Shaping a Minibinder for a SWIM-Type Domain

A phenylalanine projects from a helix of the target, a SWIM-type domain-containing protein from Bilateria, and side chains from both helices of a 64-residue minibinder gather around its ring. All structures and outcomes described here are computed predictions, untested by experiment.

The target sequence, which may be one domain of the protein, is: MDVRVLTACRWQGMSAEVQGLRLQPEAKLRYLKKIEKIGNVDPYDNKETWSRENPEDLPPLTFPDIFSYLVCGVSAYTANQFRNYKSMEAHVQFTNGWVQDLEVLKPPQCDFVVIRTKVMHSQRLNEPPLKPWVIVSIAGRVECAHCTCMAGVAETCTHVAALLFKVEATVRIRGTKTVTDEPAYWVLPGT

The starting binder is: NKIENMTPHQREVYELFMEEIDFLDRQERSARENGRSGDGYTLSQVLNVKARMKEALREYLDSL

A model of the two together, with the target as the first chain:
Amino acid sequence: MDVRVLTACRWQGMSAEVQGLRLQPEAKLRYLKKIEKIGNVDPYDNKETWSRENPEDLPPLTFPDIFSYLVCGVSAYTANQFRNYKSMEAHVQFTNGWVQDLEVLKPPQCDFVVIRTKVMHSQRLNEPPLKPWVIVSIAGRVECAHCTCMAGVAETCTHVAALLFKVEATVRIRGTKTVTDEPAYWVLPGT
Amino acid sequence: NKIENMTPHQREVYELFMEEIDFLDRQERSARENGRSGDGYTLSQVLNVKARMKEALREYLDSL
Repeated sequence: MDVRVLTACRWQGMSAEVQGLRLQPEAKLRYLKKIEKIGNVDPYDNKETWSRENPEDLPPLTFPDIFSYLVCGVSAYTANQFRNYKSMEAHVQFTNGWVQDLEVLKPPQCDFVVIRTKVMHSQRLNEPPLKPWVIVSIAGRVECAHCTCMAGVAETCTHVAALLFKVEATVRIRGTKTVTDEPAYWVLPGT
Repeated sequence: NKIENMTPHQREVYELFMEEIDFLDRQERSARENGRSGDGYTLSQVLNVKARMKEALREYLDSL
């Protein structure tokens, strides 16, 4: 079968969330290359086996993984933009509920997982939510992302950042449940 | 050497690394005194994140 025919068939089956890319050849090709990492599963397909509200399904993503993706990657973030995201994340993400529950897809025999959510508009609650997703390795490295917002093709919009910070916080809280309440000397070799 | 010859952008990234490591030093102190940092890290978690952040800094400097 012709590779061009196979590519056209895959695109026709893509969700409404990405049909706006059909007239942007480079963005379309980039999107298709991103989902190859997960066996060409559509991250917006609600019929996939998404787990919800299960922190144990999340890869062990930590703050350095977010920093590497947003600051050291192809991102154009300035230091002040990153500081603003970090400050807002510490105060807003968990008190306001703007980042909805995380959904995780773990494709079989795949070294990557997909994490998606909905991000509500802070000042325009009547508008549809933004829908970021990320592909993260099972070791916690951020590979790529997408969002339905105007900046989502750049893969580092504020909604992707909010998603990543919620993942980090969820993993961090998960880790505290495995630490004993014993005095700190259990965790301080040589002190 | 590499630190002295940084472009303005590279210096901005380096300074951000140093800010985050300084922040993690404060989180470590809080976790030692209180059992947990202000962001909810245990001491073991803070030490791990700090080590990984220093490793990321070393890799960044090696890439310059």

That ring is target Phe67. The binder's first helix covers it and extends across to target Arg83 and Lys86, the second helix crosses target Pro64 and Asp65, and the loop between them meets target Arg172. Each round makes one mutation in the baseline, the best binder so far.

Round 1 changes phenylalanine 17 to tryptophan in the first helix, where the original ring rests against target Phe67 and Cys72. Against the target, the variant is predicted to perform worse than the baseline, and it is set aside. No reliable bound arrangement emerges, perhaps because the larger indole ring does not fit the space.

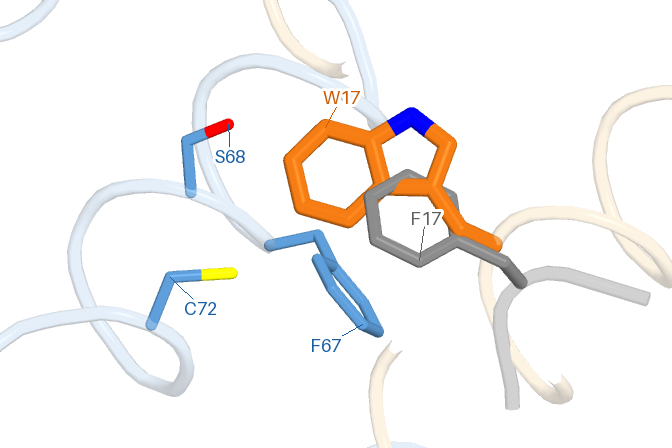
Binder phenylalanine 17 (gray) to tryptophan (orange), with target Phe67, Ser68 and Cys72 (blue). In every panel, a dashed line is a polar contact in that particular model; some don't hold up in repeat predictions, and the text doesn't count them.

Round 2 changes phenylalanine 23 to glutamine, at a first-helix position with no steady target contact. The mutation is predicted to stabilize the complex greatly, and it enters the baseline. Gln23 forms a hydrogen bond with target Lys86. The likely reason for the gain is that an amide oxygen can accept a bond from the lysine's charged tip, which puts an idle position to work.

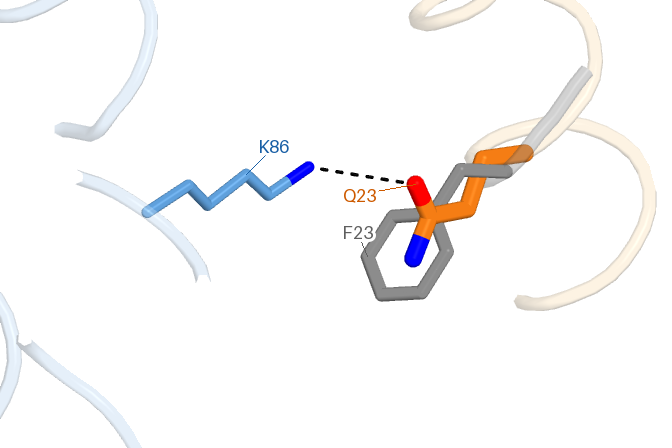
Binder phenylalanine 23 to glutamine, with target Lys86.

Round 3 changes glutamate 12 to lysine in the first helix, where the glutamate lies against target Ala79. As a result, predicted affinity falls sharply, and Glu12 stays. The lysine finds no lasting partner, and its positive charge may be unwelcome on a target helix that carries Arg83.

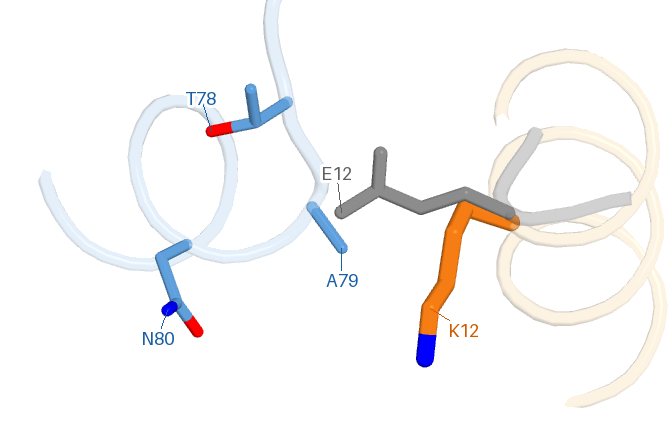
Binder glutamate 12 to lysine, with target Thr78, Ala79 and Asn80.

Round 4 changes valine 49 to threonine in the second helix, where the valine touches target Pro64. The variant is expected to lose affinity and is not kept. Threonine still touches the proline, so the contacts do not explain the loss, though a hydroxyl in place of a methyl may make similar packing less rewarding.

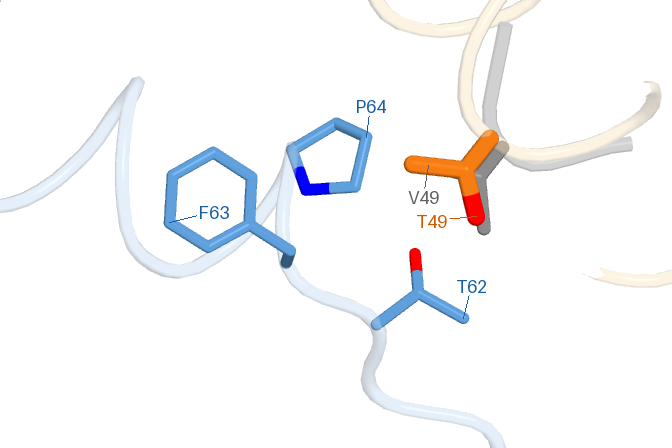
Binder valine 49 to threonine, with target Thr62, Phe63 and Pro64.

Round 5 changes glutamate 33 to alanine, at a first-helix position that makes no consistent contact with the target. The modelled variant performs on par with the baseline, which stays as it is. Alanine makes no steady contact either, suggesting that this side chain matters little to the interface.

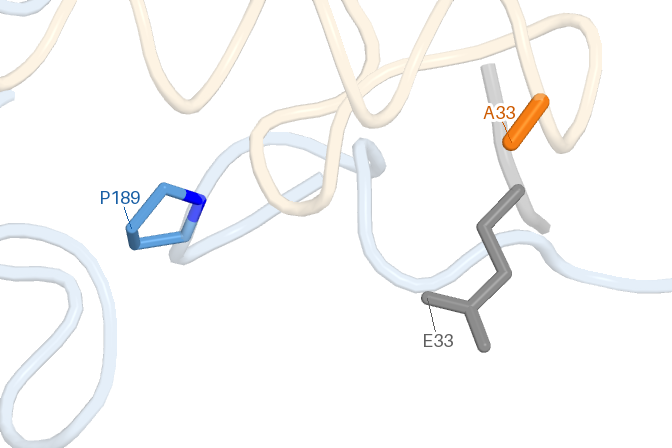
Binder glutamate 33 to alanine, with target Pro189.

Round 6 changes leucine 16 to valine. This first-helix leucine nestles among target Phe67, Val71, Ala79, Phe82 and Arg83. The mutation strongly destabilizes the computed complex and is discarded. Valine no longer reaches target Val71 or Phe82, and the binder shifts: its Val13 moves from target Val71 to Phe67 and Ala79, while its Glu20 leaves target Phe63 and Phe67. The shorter side chain probably underfills the pocket.

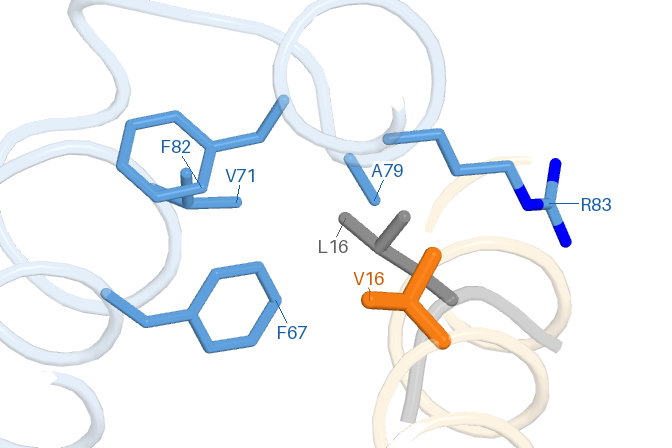
Binder leucine 16 to valine, with target Phe67, Val71, Ala79, Phe82 and Arg83.

Round 7 changes arginine 52 to glutamate. From the second helix, the arginine hydrogen-bonds to the target's Thr62 and Pro60 backbone, lies along its Pro64 and forms a salt bridge with its Asp65. Predicted affinity decreases steeply, so Arg52 remains. The variant cannot be placed on the target with confidence. Reversing the charge probably turns attraction to target Asp65 into repulsion, besides removing the hydrogen-bond donors.

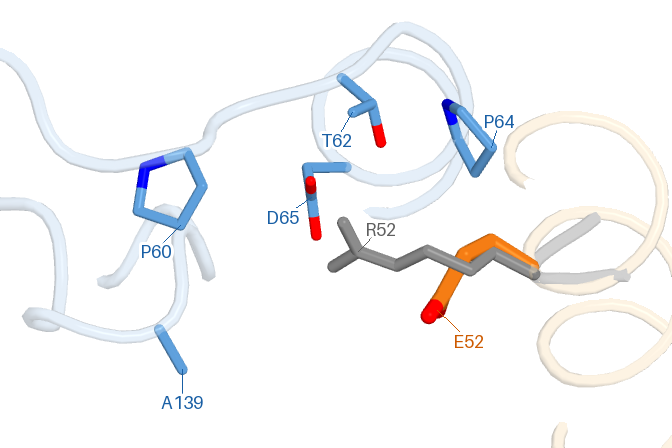
Binder arginine 52 to glutamate, overlaid on the earlier design's pose, with target Pro60, Thr62, Pro64 and Asp65.

Round 8 changes glutamate 12 to aspartate, shortening the side chain that meets target Ala79. The variant is expected to keep about the same affinity, and the baseline retains Glu12. Aspartate only grazes the alanine. Set beside the lysine result, this suggests that charge matters more here than close packing.

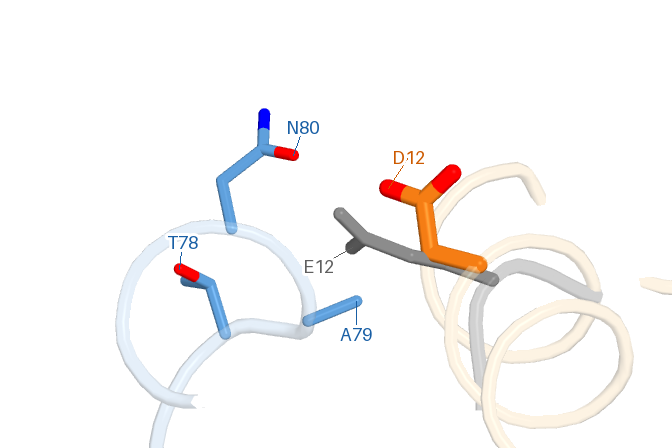
Binder glutamate 12 to aspartate, with target Thr78, Ala79 and Asn80.

Round 9 changes tyrosine 60 to glutamate, late in the second helix, where the ring just brushes target Cys72. The variant is predicted to perform far worse than the baseline and is dropped. Glutamate brushes the same cysteine, so the contacts leave the loss unexplained. The ring may help to support the binder's own fold.

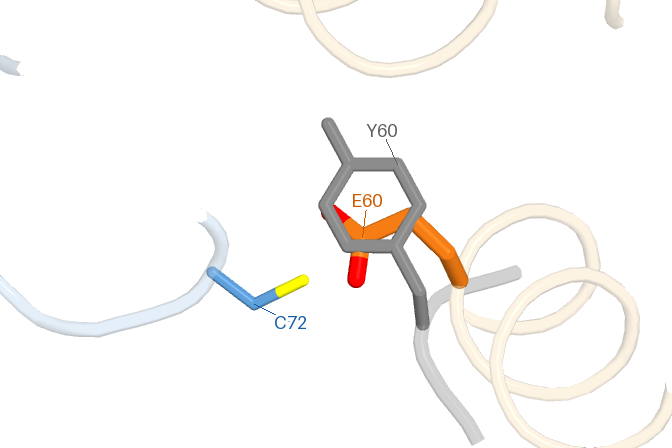
Binder tyrosine 60 to glutamate, with target Cys72.

Round 10 changes alanine 56 to valine in the second helix, where the alanine scarcely reaches target Ser68. The mutation stabilizes the modelled complex and joins Gln23 in the baseline. Valine fits against both Pro64 and Ser68 of the target. Its added methyl groups probably fill a gap, outweighing the loss of a backbone hydrogen bond between binder Asp39 and target Arg172.

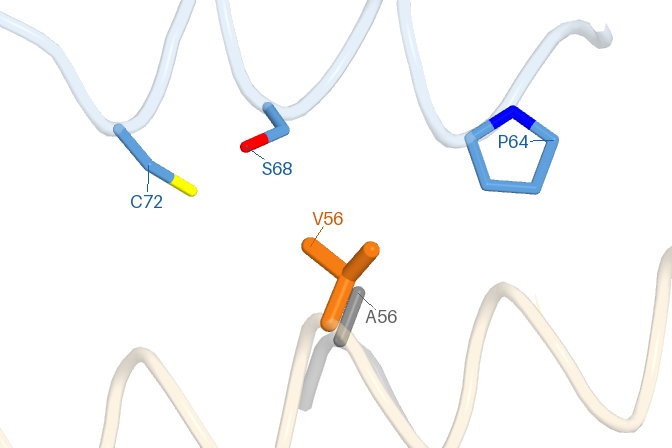
Binder alanine 56 to valine, with target Pro64, Ser68 and Cys72.

Round 11 changes leucine 16 to lysine, in the pocket lined by target Phe67, Val71, Ala79, Phe82 and Arg83. Computed affinity decreases, and Leu16 is retained. Lysine keeps only the contacts with the phenylalanines, and binder Glu20 stops packing against target Lys86. Like valine, lysine seems to fill the pocket incompletely, and it also brings a positive charge into largely nonpolar surroundings.

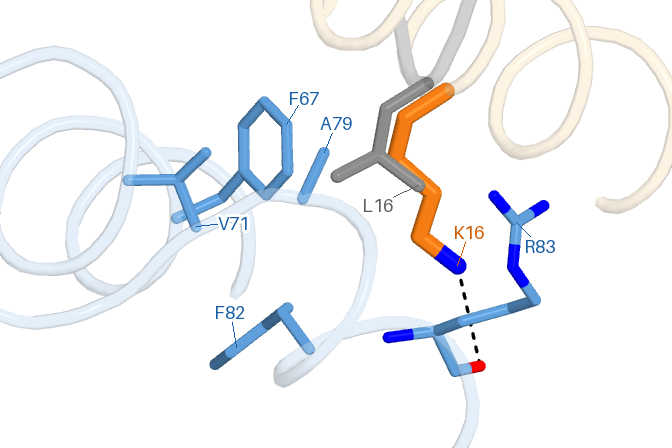
Binder leucine 16 to lysine, with target Phe67, Val71, Ala79, Phe82 and Arg83.

Round 12 changes arginine 52 to histidine. In this baseline the arginine rests on target Pro64 and pairs with target Asp65. The variant is expected to lose much of its affinity and is not kept. As with glutamate, its placement on the target is uncertain. Histidine is shorter and mostly uncharged at neutral pH, so the position appears to need arginine's reach, its charge or both.

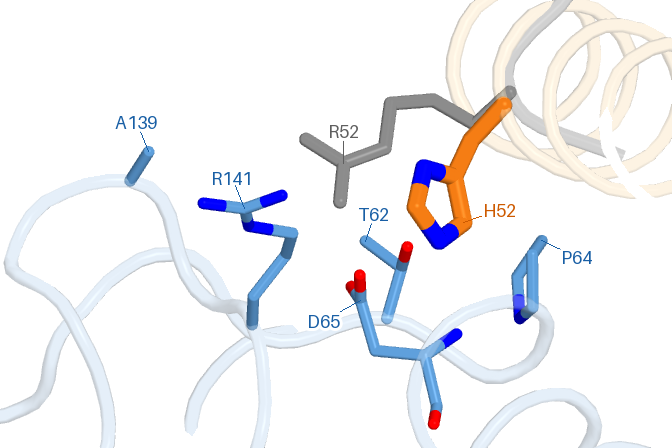
Binder arginine 52 to histidine, overlaid on the earlier design's pose, with target Thr62, Pro64, Asp65 and Arg141.

Round 13 changes threonine 42 to tyrosine, at a loop position with no steady target contact in this baseline. Against the target, the modelled variant performs far worse, and Thr42 stays. Tyrosine reaches target Trp186, but the binder shifts, pulling its Val13 off target Val71 and its Glu20 off target Phe63 and Phe67. A new contact at the edge apparently comes at the expense of central packing.

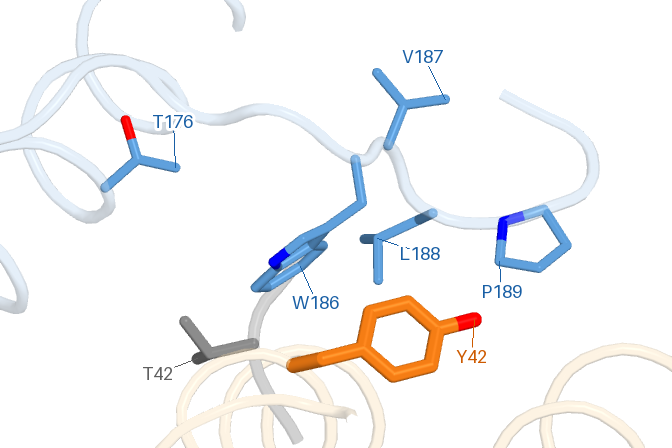
Binder threonine 42 to tyrosine, with target Thr176, Trp186, Val187, Leu188 and Pro189.

Round 14 changes asparagine 48 to aspartate, at a second-helix position without a regular partner on the target. The mutation is predicted to leave the complex essentially unchanged, and Asn48 remains. Aspartate also finds no partner, which probably explains why the added charge is tolerated.

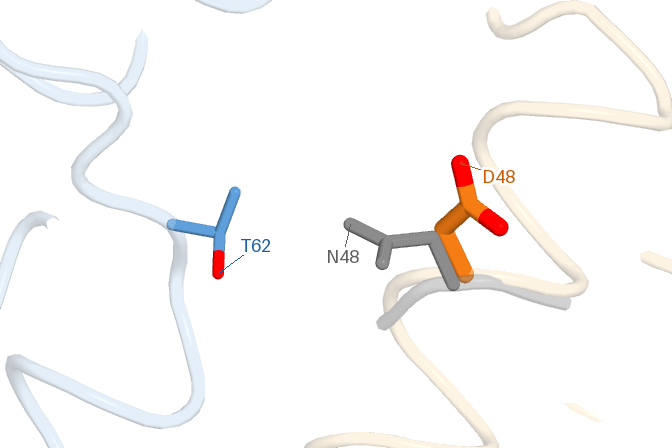
Binder asparagine 48 to aspartate, with target Thr62.

Round 15 changes valine 13 to tyrosine in the first helix, where the valine sits against target Val71. As a result, predicted affinity drops sharply, and the mutation is discarded. Tyrosine keeps that contact and adds a hydrogen bond to the backbone of target Tyr77, but binder Glu20 loses its packing against target Phe63, Phe67 and Lys86. The bulky ring may keep the helix from seating closely farther along.

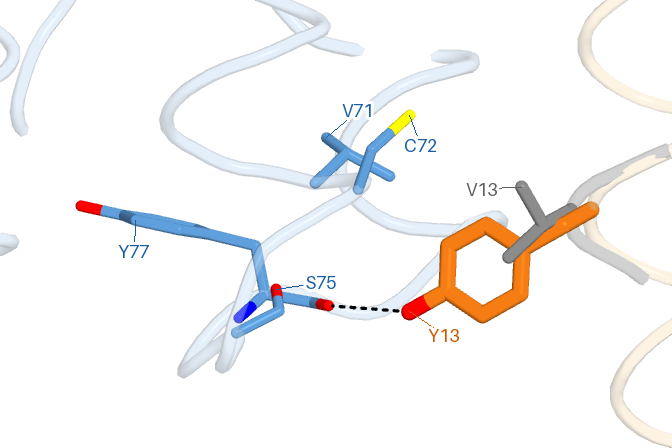
Binder valine 13 to tyrosine, with target Val71, Cys72, Ser75 and Tyr77.

Round 16 changes glutamate 12 to lysine again, now in the baseline containing Val56, where the glutamate touches target Ala79 and hydrogen-bonds to its backbone. The variant is expected to lose affinity and is set aside. Lysine only skims target Ala79, Asn80 and Arg83, and binder Glu20 again loses its packing. Repulsion from target Arg83 would fit both lysine results and the tolerance of aspartate.

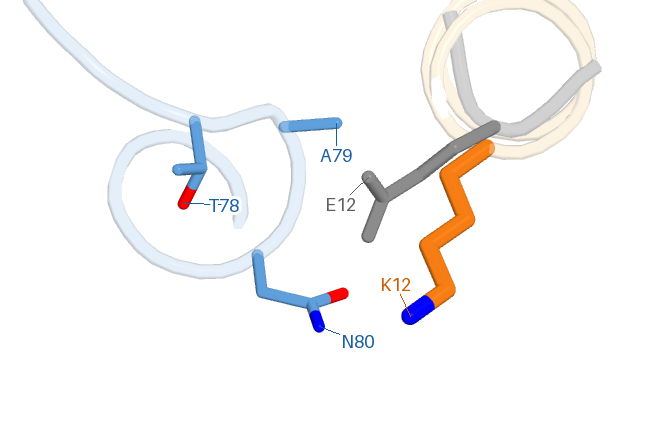
Binder glutamate 12 to lysine, with target Thr78, Ala79 and Asn80.

Round 17 changes glutamate 19 to leucine in the first helix, where the glutamate forms a salt bridge with target Arg83. The variant is predicted to perform far worse than the baseline, so Glu19 stays. Leucine makes only glancing contact with the arginine, and binder Tyr41 loses a hydrogen bond to target Arg172. The missing charge pair is the likeliest cause.

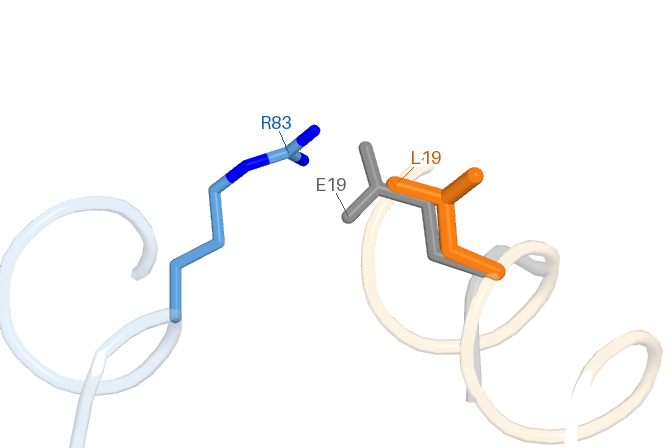
Binder glutamate 19 to leucine, with the old binder overlaid on the new pose beside target Arg83.

Round 18 changes valine 49 to asparagine, where the valine now touches target Thr62 and Pro64. The mutation stabilizes the computed complex and is carried forward. Asparagine keeps only the proline contact. In the loop, binder Asp39 regains its backbone hydrogen bond to target Arg172 as binder Tyr41 loses its bond to that residue, and binder Thr42 settles against target Thr176. Binder Arg52 also comes close to the like charge of target Arg141. The local contacts do not explain the gain. Unlike valine and threonine, asparagine is unbranched at the beta carbon, which may let the helix and adjoining loop sit more favorably.

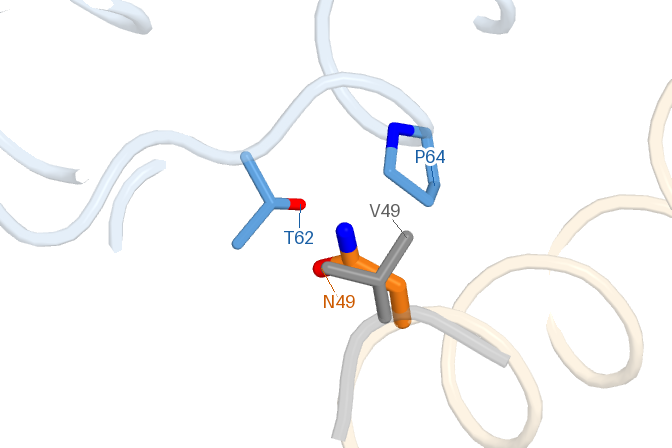
Binder valine 49 to asparagine, with target Thr62 and Pro64.

The best design combines phenylalanine 23 to glutamine, alanine 56 to valine and valine 49 to asparagine. It is predicted to bind far better than the starting binder, and its interface is modelled with confidence.

Its sequence is: NKIENMTPHQREVYELFMEEIDQLDRQERSARENGRSGDGYTLSQVLNNKARMKEVLREYLDSL

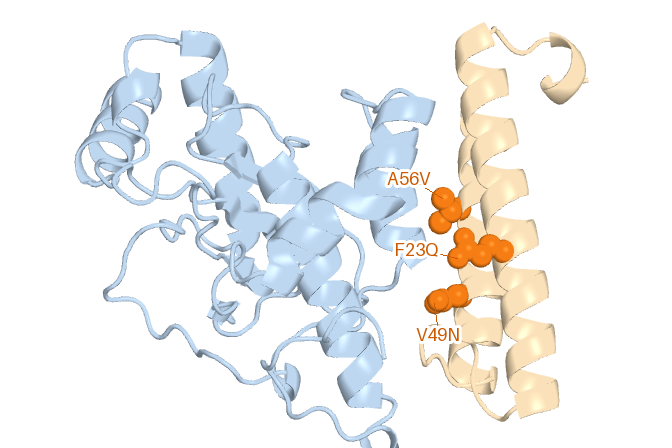
The whole final complex, with the target pale blue, the binder pale orange and the side chains of binder Gln23, Asn49 and Val56 as orange spheres.

For this target, the predictions favor a closely fitted nonpolar center. Binder Leu16 fills the pocket between target Phe67 and Phe82, binder Phe17 and Met53 also meet target Phe67, and compact valines at binder positions 13 and 56 cover target Val71 and Pro64, respectively. Tyrosine is preferred to glutamate at binder position 60, and asparagine to valine or threonine at 49, for less certain reasons.

Around that center, they favor partners for the target's charges: binder Glu19 for target Arg83, binder Glu20 and Gln23 for target Lys86, and binder Arg52 for target Asp65. Either acidic residue serves at binder position 12, while positions 33 and 48 tolerate the mutations tried. The changes to avoid in the binder, by these predictions, are a positive charge at 12, a shorter or charged side chain at 16, loss of the salt bridges at 19 and 52, and added aromatic bulk at 13, 17 or 42, even where the larger ring makes a new contact of its own.